Fitting a minibinder to a bacterial prepilin-type protein

How do you grip a surface that mixes arginines with exposed aromatic rings and prolines? The rings and prolines offer nonpolar surface to cover, while each arginine has a greasy stem and a charged tip that needs water or a polar partner. That is the problem at this site on a prepilin-type cleavage/methylation domain-containing protein from Pseudomonadota.

Target sequence: MLDLFSVLYASYLLVTPVQGSVAAYQAQQARSELATAEQVARAIGDDIGAYYLLNKRIPADLKQAGYSKPLPDMIDSVQIRERDGILRVNMKDERFAGGGLIFNPSLTEGGSIQWRCSGVRLPWYWLPASCQAYRPATQPGAATP

Starting binder, 73 residues: QRFSKDEILWLAMEAFGHKVAKAYPKDEDAQFGPPSKAIKKAFRAYFKANKPEIERLARESGSEEELFERLAA

Predicted structure:
């Protein structure tokens, strides 16, 4: 019952060569930049949320959302996915290798928008604590084995 | 160094997702969270096939970061 994508993903991982570890110095600098990017992204998310609640539409870009501040230099770009409002923050520095932060919106019971942060193409331990999604903790409720 | 079953599973899934996202830079499902059904299915197959090796690395690794890096290599 494996589909083509499942086979391709599994096959790639079986043959991928060993890679070196990220140095502690790089990890610390990466964490600092990602923490700043999270703060900027949450400010952008506030504007996106306000736009959505007023207009009942996902804005196409930051300008439409009403976010006019320049992005800090460590951010390459910010994308809003039209179909679901997922926000992707792409980082400039080569150490990120095209990775960044993902912000997943959800509507609260109170009618406001909350943003769940995670990473893409980044080691989890570079991420701010609030972006370390799905990490097991002292919480009840089972993950699937 | 010891890891719980849940920790091993989580770290293996994080490492798998990391490798998939690096391997398929233009695949929207690989690049946007949360993991798709296809990626989750591929992870289950990967984990089943590699469980002894993943558990060996978990016994050998001294930290969550070390285990992640070895699994993601």
């Amino acid at each position: 019952m494996l589909d083509l994508f499942s086979v391709l993903y599994a096959s790639y991982l079986l043959v991928t060569p060993v890679q070196g570890s990220v140095a502690a110095y790089q990890a610390q600098q990466a964490r600092s930049e990602l923490a700043t990017a999270e703060q900027v992204a949450r400010a952008i998310g506030d504007d996106i949320g306000a736009y959505y609640l007023l207009n009942k539409r996902i804005p196409a870009d930051l300008k439409q959302a009403g976010y006019s501040k320049p992005l800090p230099d460590m951010i390459d770009s910010v994308q809003i996915r039209e179909r679901d409002g997922i926000l992707r923050v792409n980082m400039k520095d080569e150490r990120f290798a095209g990775g960044g932060l993902i912000f997943n919106p959800s509507l609260t019971e109170g009618g406001s928008i909350q943003w769940r942060c995670s990473g893409v193409r980044l080691p989890w331990y570079w991420l701010p604590a609030s972006c370390q999604a799905y990490r097991p903790a002292t919480q009840p409720g089972a993950a699937t084995p | 160094q010891r890891f719980s079953k849940d920790e091993i599973l989580w770290l293996a899934m994080e490492a798998f997702g990391h490798k998939v996202a690096k391997a398929y830079p233009k695949d929207e499902d690989a690049q946007f969270g949360p993991p798709s059904k296809a990626i989750k299915k591929a992870f289950r197959a990967y984990f089943k096939a590699n469980k002894p090796e993943i558990e060996r690395l978990a016994r050998e690794s001294g930290s969550e970061e070390e285990l992640f890096e070895r699994l993601a290599a």

All structures and binding outcomes here come from a model, and none was measured. Each design is built on the baseline, the best design so far, and compared with it.

1. L11Q+E69D. Binder L11, in helix 1, rests on target W124, while E69 in helix 3 lies against target Y125 and hydrogen-bonds to it. The design comes out behind in the prediction, with no reliable pose. A polar glutamine may cover the tryptophan poorly, but the shorter acid could also be responsible.

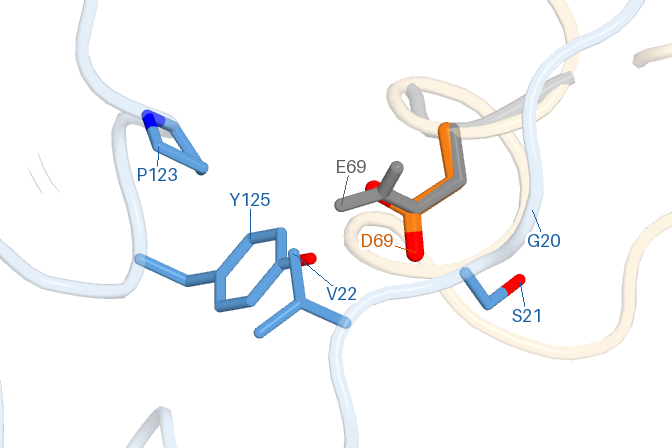
E69D laid onto the earlier pose near target P123 and Y125, with the old side chain gray, the new one orange and target residues blue. The close-ups each come from a single predicted structure, whose polar contacts are dashed; the text goes by what most predictions agree on, which may be fewer bonds.

2. H18Y+K22R. Both sit in helix 1, where H18 contacts target R121 and L122 and hydrogen-bonds to the L122 backbone, and K22 only grazes R121. The prediction puts this pair far ahead, making it the baseline. The pose shifts, Y18 gives up that hydrogen bond but extends to P123, and R22 settles against R121. Broader packing probably helps, though the credit cannot be divided.

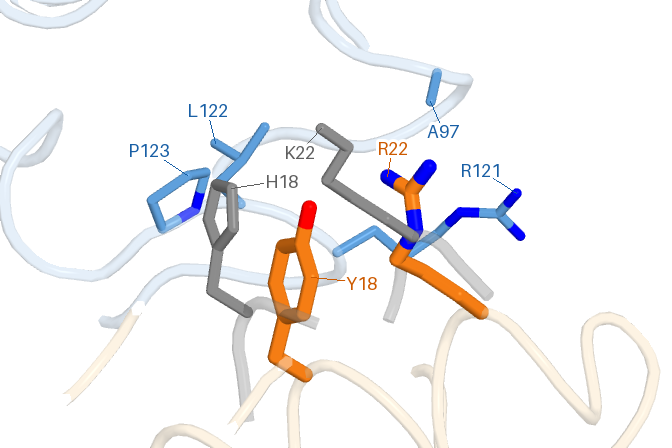
H18Y+K22R beside target R121, L122 and P123.

3. F3L+D6L. F3, in the binder's opening loop, has no steady target contact, and D6 in helix 1 touches target P136. This one falls far behind in the prediction and cannot be placed confidently. Such sparse contacts don't explain so large a loss.

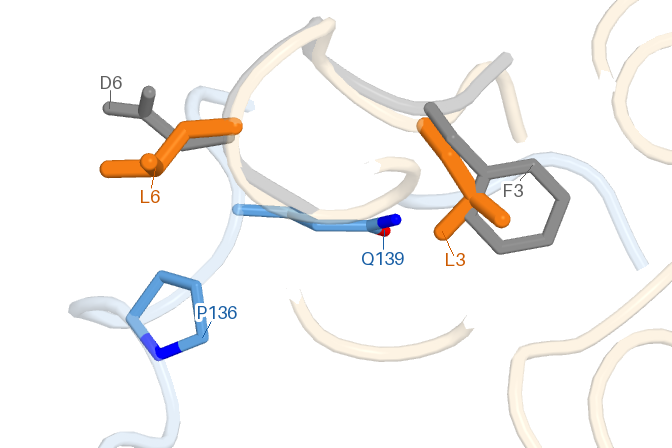
F3L+D6L laid onto the earlier pose near target P136 and Q139.

4. F32Y+F68H. The binder's loop residue F32 lies on target strand residues R81, I86 and R88, and F68 in helix 3 covers target P123, W124 and Y125. The result is far behind in the prediction, without a trustworthy pose. Both substitutions add polarity to a packing ring, so either contact could suffer.

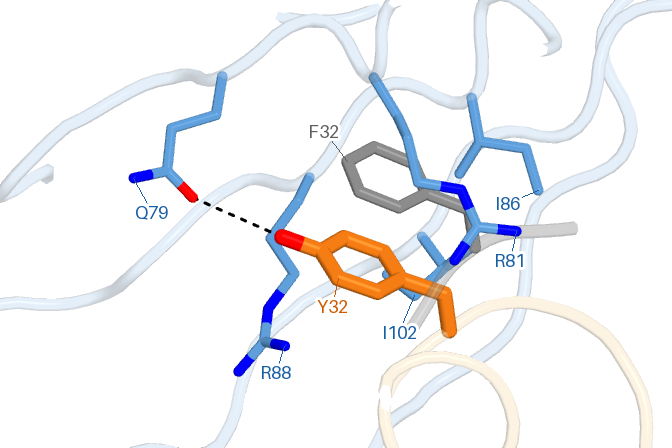
F32Y among target R81, I86 and R88.

5. F32W. Now only the ring on target R81, I86 and R88 changes. It comes out ahead in the prediction and joins the baseline. In a shifted pose, W32 keeps those partners and adds Q79. The gain belongs to this substitution alone, likely because the wider indole covers more of the isoleucine and arginine side chains.

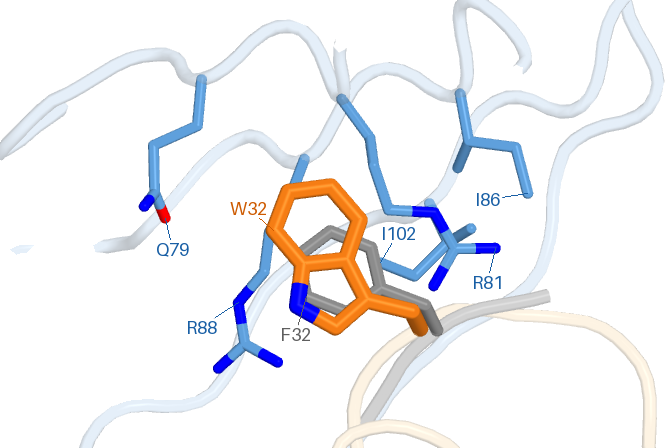
F32W against target Q79, R81, I86 and R88.

6. Q31I+F68L. Loop residue Q31 hydrogen-bonds through its backbone to target R88, and F68 sits on target P123, W124 and Y125. The prediction leaves the pair far behind, with its placement uncertain. Leucine may be too small to replace the ring, or a branched isoleucine may distort the loop.

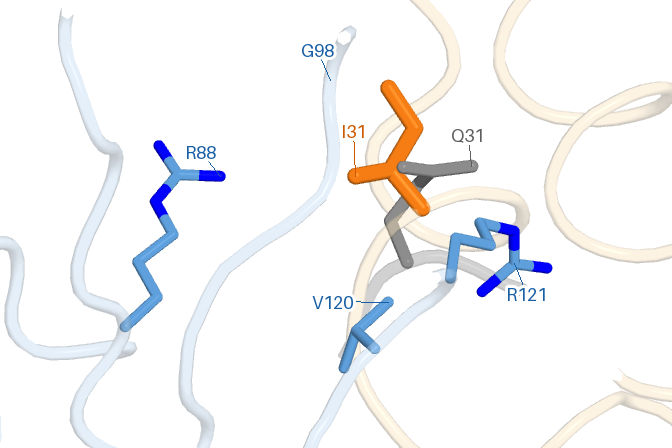
Q31I near target R88, V120 and R121.

7. A21E+F68I. A21 in helix 1 tucks against target R121, and F68 still covers the P123 to Y125 stretch. The design lands far behind in the prediction, and no dependable complex emerges. An acid beside an arginine sounds attractive, but there may be no room for it. Losing the F68 ring is equally suspect.

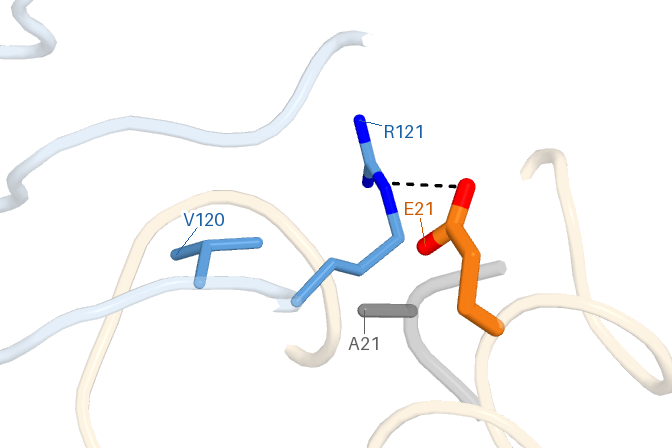
A21E next to target V120 and R121.

8. E7T. This helix 1 glutamate just brushes target P136. The design is about level in the prediction, so the baseline stays. T7 is equally peripheral, suggesting that the charge here matters little.

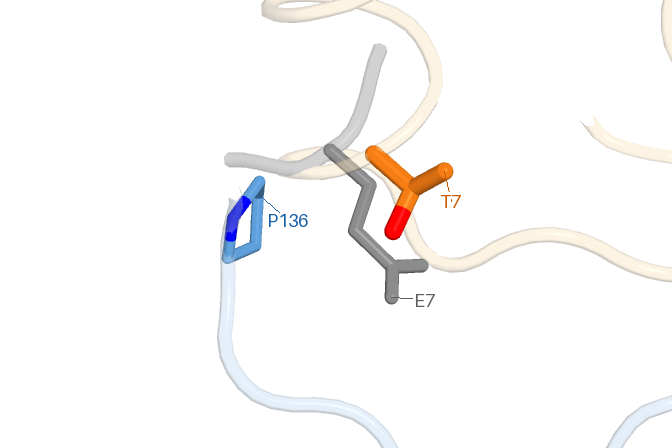
E7T near target P136.

9. W32T+P34H. In the binder's loop, W32 spans target Q79, R81, I86 and R88, while P34 lightly touches target N104 and Y134. Far behind is where the prediction puts it, with no convincing pose. Threonine presumably cannot cover what the indole did, and removing proline may also loosen the loop.

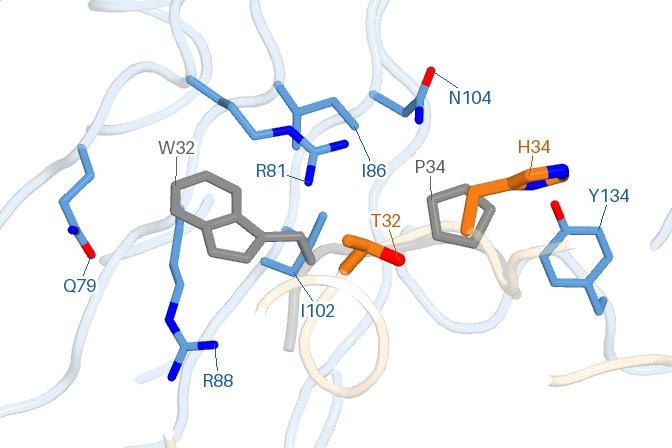
W32T+P34H laid onto the earlier pose near target R81, I86, R88, N104 and Y134.

10. L9M+E65I. L9 in helix 1 makes no lasting target contact, and E65 in helix 3 leans on target W124 and Y125. The prediction shows essentially no change, and neither substitution is kept. Although the pose shifts, M9 stays off the interface and I65 meets the same rings. The glutamate's carbon stem may already supply enough packing.

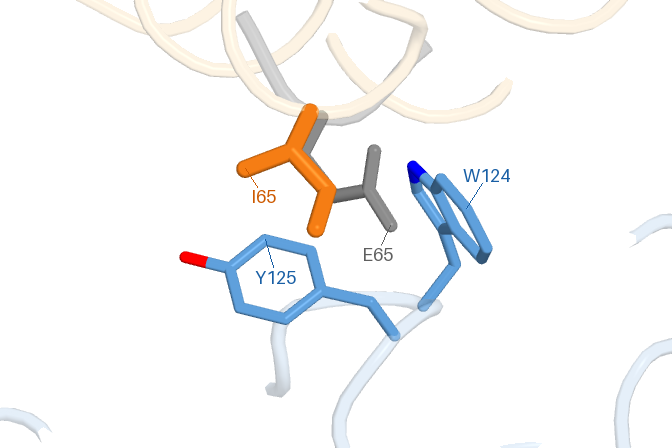
E65I against target W124 and Y125.

11. G17L+E69D. G17 in helix 1 has no regular partner on the target, while E69 packs and hydrogen-bonds with target Y125. The pair comes out ahead in the prediction and is carried forward. L17 reaches target Y134 and D69 keeps both interactions with Y125, though binder D6 leaves P136. Leucine plausibly fills a gap and steadies the helix, but it is not tested alone. Since D69 is tolerated here, L11Q becomes the likelier culprit in design 1.

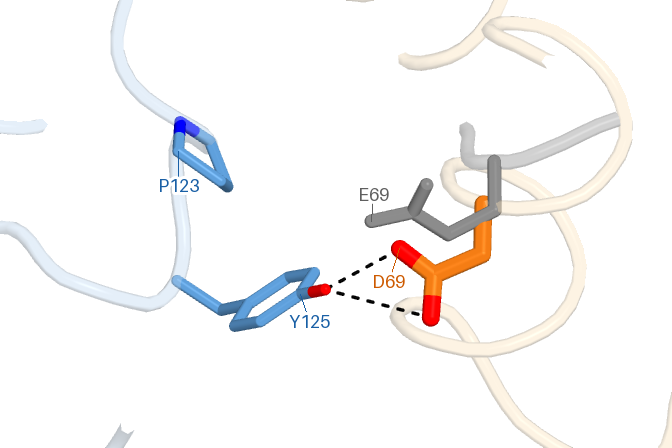
E69D beside target P123 and Y125.

12. E28D+E65Y. Loop residue E28 packs on target R81 and forms salt bridges with R81 and R83, and E65 touches target W124 and Y125. This finishes roughly even in the prediction, leaving the baseline in place. D28 loses the packing but holds the salt bridges, and Y65 has the same neighbors as E65. Charge seems to matter more than length at position 28.

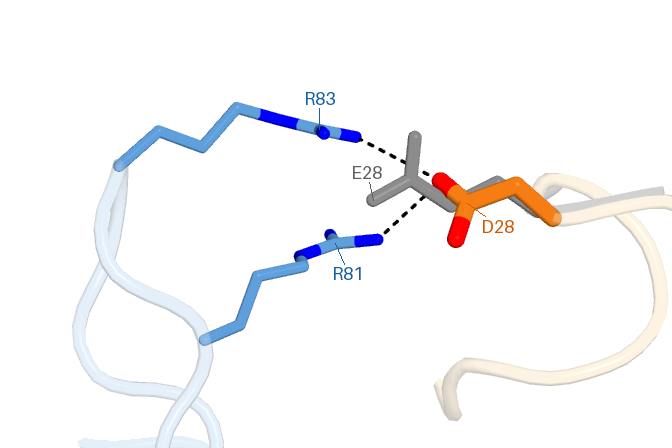
E28D facing target R81 and R83.

13. W10M+P35E. W10 in helix 1 contacts target W124, Y134, R135 and P136, and loop residue P35 rests on Y134. The design drops far behind in the prediction. M10 retains only Y134 and R135, while E35 meets target I86, hydrogen-bonds to N104 and pairs with R116. Binder D6, L9 and M13 gain contacts, but E28 loses its salt bridges and E65 leaves W124. The new interactions apparently cannot repay the lost ones.

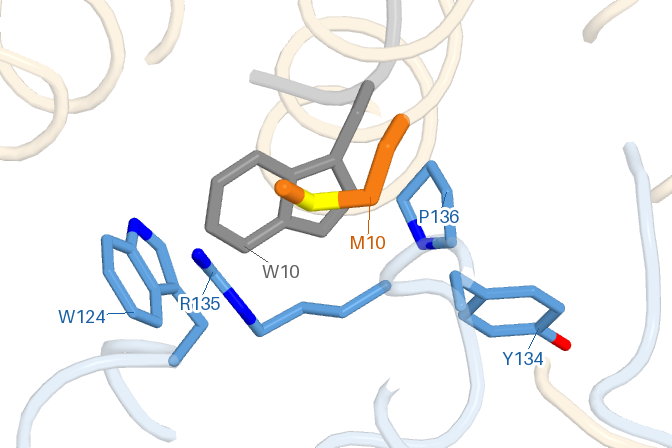
W10M among target W124, Y134, R135 and P136.

14. E28D+F68W. E28 pairs with target R81 and R83, and F68 covers target P123, W124 and Y125. The prediction is about a tie, so the baseline stands. D28 keeps the salt bridges and W68 keeps the same partners, but binder Y18 loses P123 and R22 loses a hydrogen bond to the R121 backbone. The larger ring seems acceptable, perhaps at some cost to its neighbors.

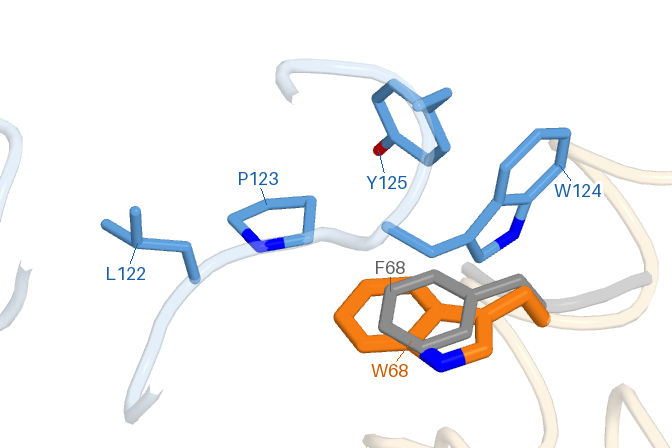
F68W beside target P123, W124 and Y125.

15. E14K+E65K. E14 in helix 1 and E65 in helix 3 both touch target W124, and E65 also meets Y125. The double charge reversal comes out behind in the prediction. K14 stays on W124, K65 holds only Y125, and binder P35 leaves Y134. Binder D6 and E7 pick up P136, and W10 hydrogen-bonds to the A133 backbone. Since uncharged residues were tolerated at 65, the trouble may be added positive charge near an arginine-rich site, or the change at 14.

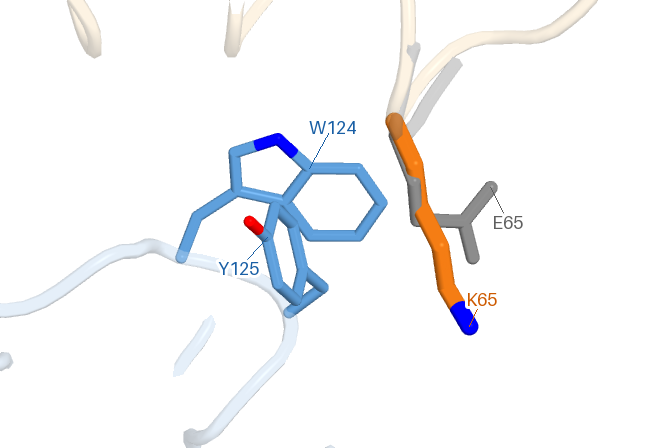
E65K near target W124 and Y125.

16. A21M+W32Y. A21 sits against target R121, and W32 lies across target Q79, R81, I86 and R88. The prediction places the design far behind and gives no credible pose. Methionine may crowd R121, or tyrosine may suit the strand surface poorly. Both ideas fit earlier designs, but neither is isolated.

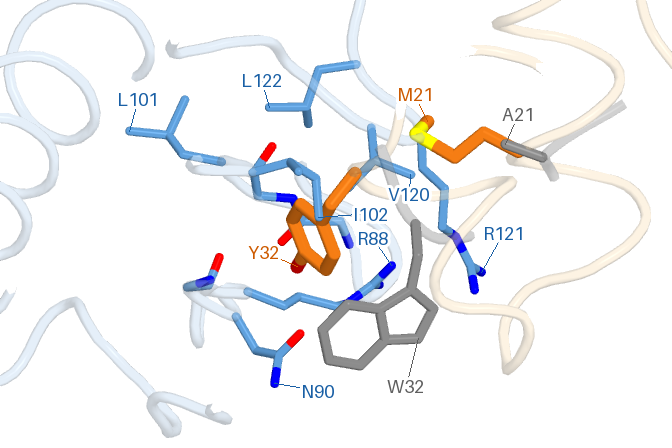
A21M+W32Y laid onto the earlier pose near target R88, I102, V120 and R121.

The best overall is design 11, which carries G17L+H18Y+K22R+F32W+E69D and comes out far ahead of the start, with a confidently predicted interface.

Final sequence: QRFSKDEILWLAMEAFLYKVARAYPKDEDAQWGPPSKAIKKAFRAYFKANKPEIERLARESGSEEELFDRLAA

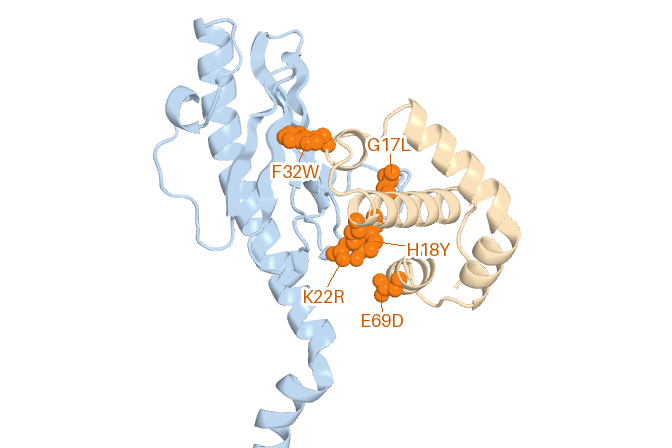
The final complex, with the target pale blue, the binder pale orange and the substituted side chains as orange spheres.

So what does this target want? The predictions favor large rings on its exposed patches: binder W10 across target W124 and Y134 to P136, Y18 along R121 to P123, W32 on the strands, and phenylalanine or tryptophan at 68 over P123 to Y125. Only the tryptophan at 32 has a gain demonstrated on its own. Around these, the favored design uses leucines at 11 and 17, proline at 35, and a small A21 beside R22, which packs on target R121 and hydrogen-bonds to its backbone.

Acids complete the modelled interface, with aspartate or glutamate at 28 for target R81 and R83, either at 69 for Y125, and E64 for R135. The Q31 backbone holds target R88. Positions 7, 9 and 65 appear fairly tolerant.

The predictions discourage shrinking the rings at 10, 32 or 68, tyrosine at 32, bulk at 21, polarity at 11, lysines at 14 and 65, and the leucine pair at 3 and 6. Each of those warnings comes from paired substitutions, so it remains an inference for any single position.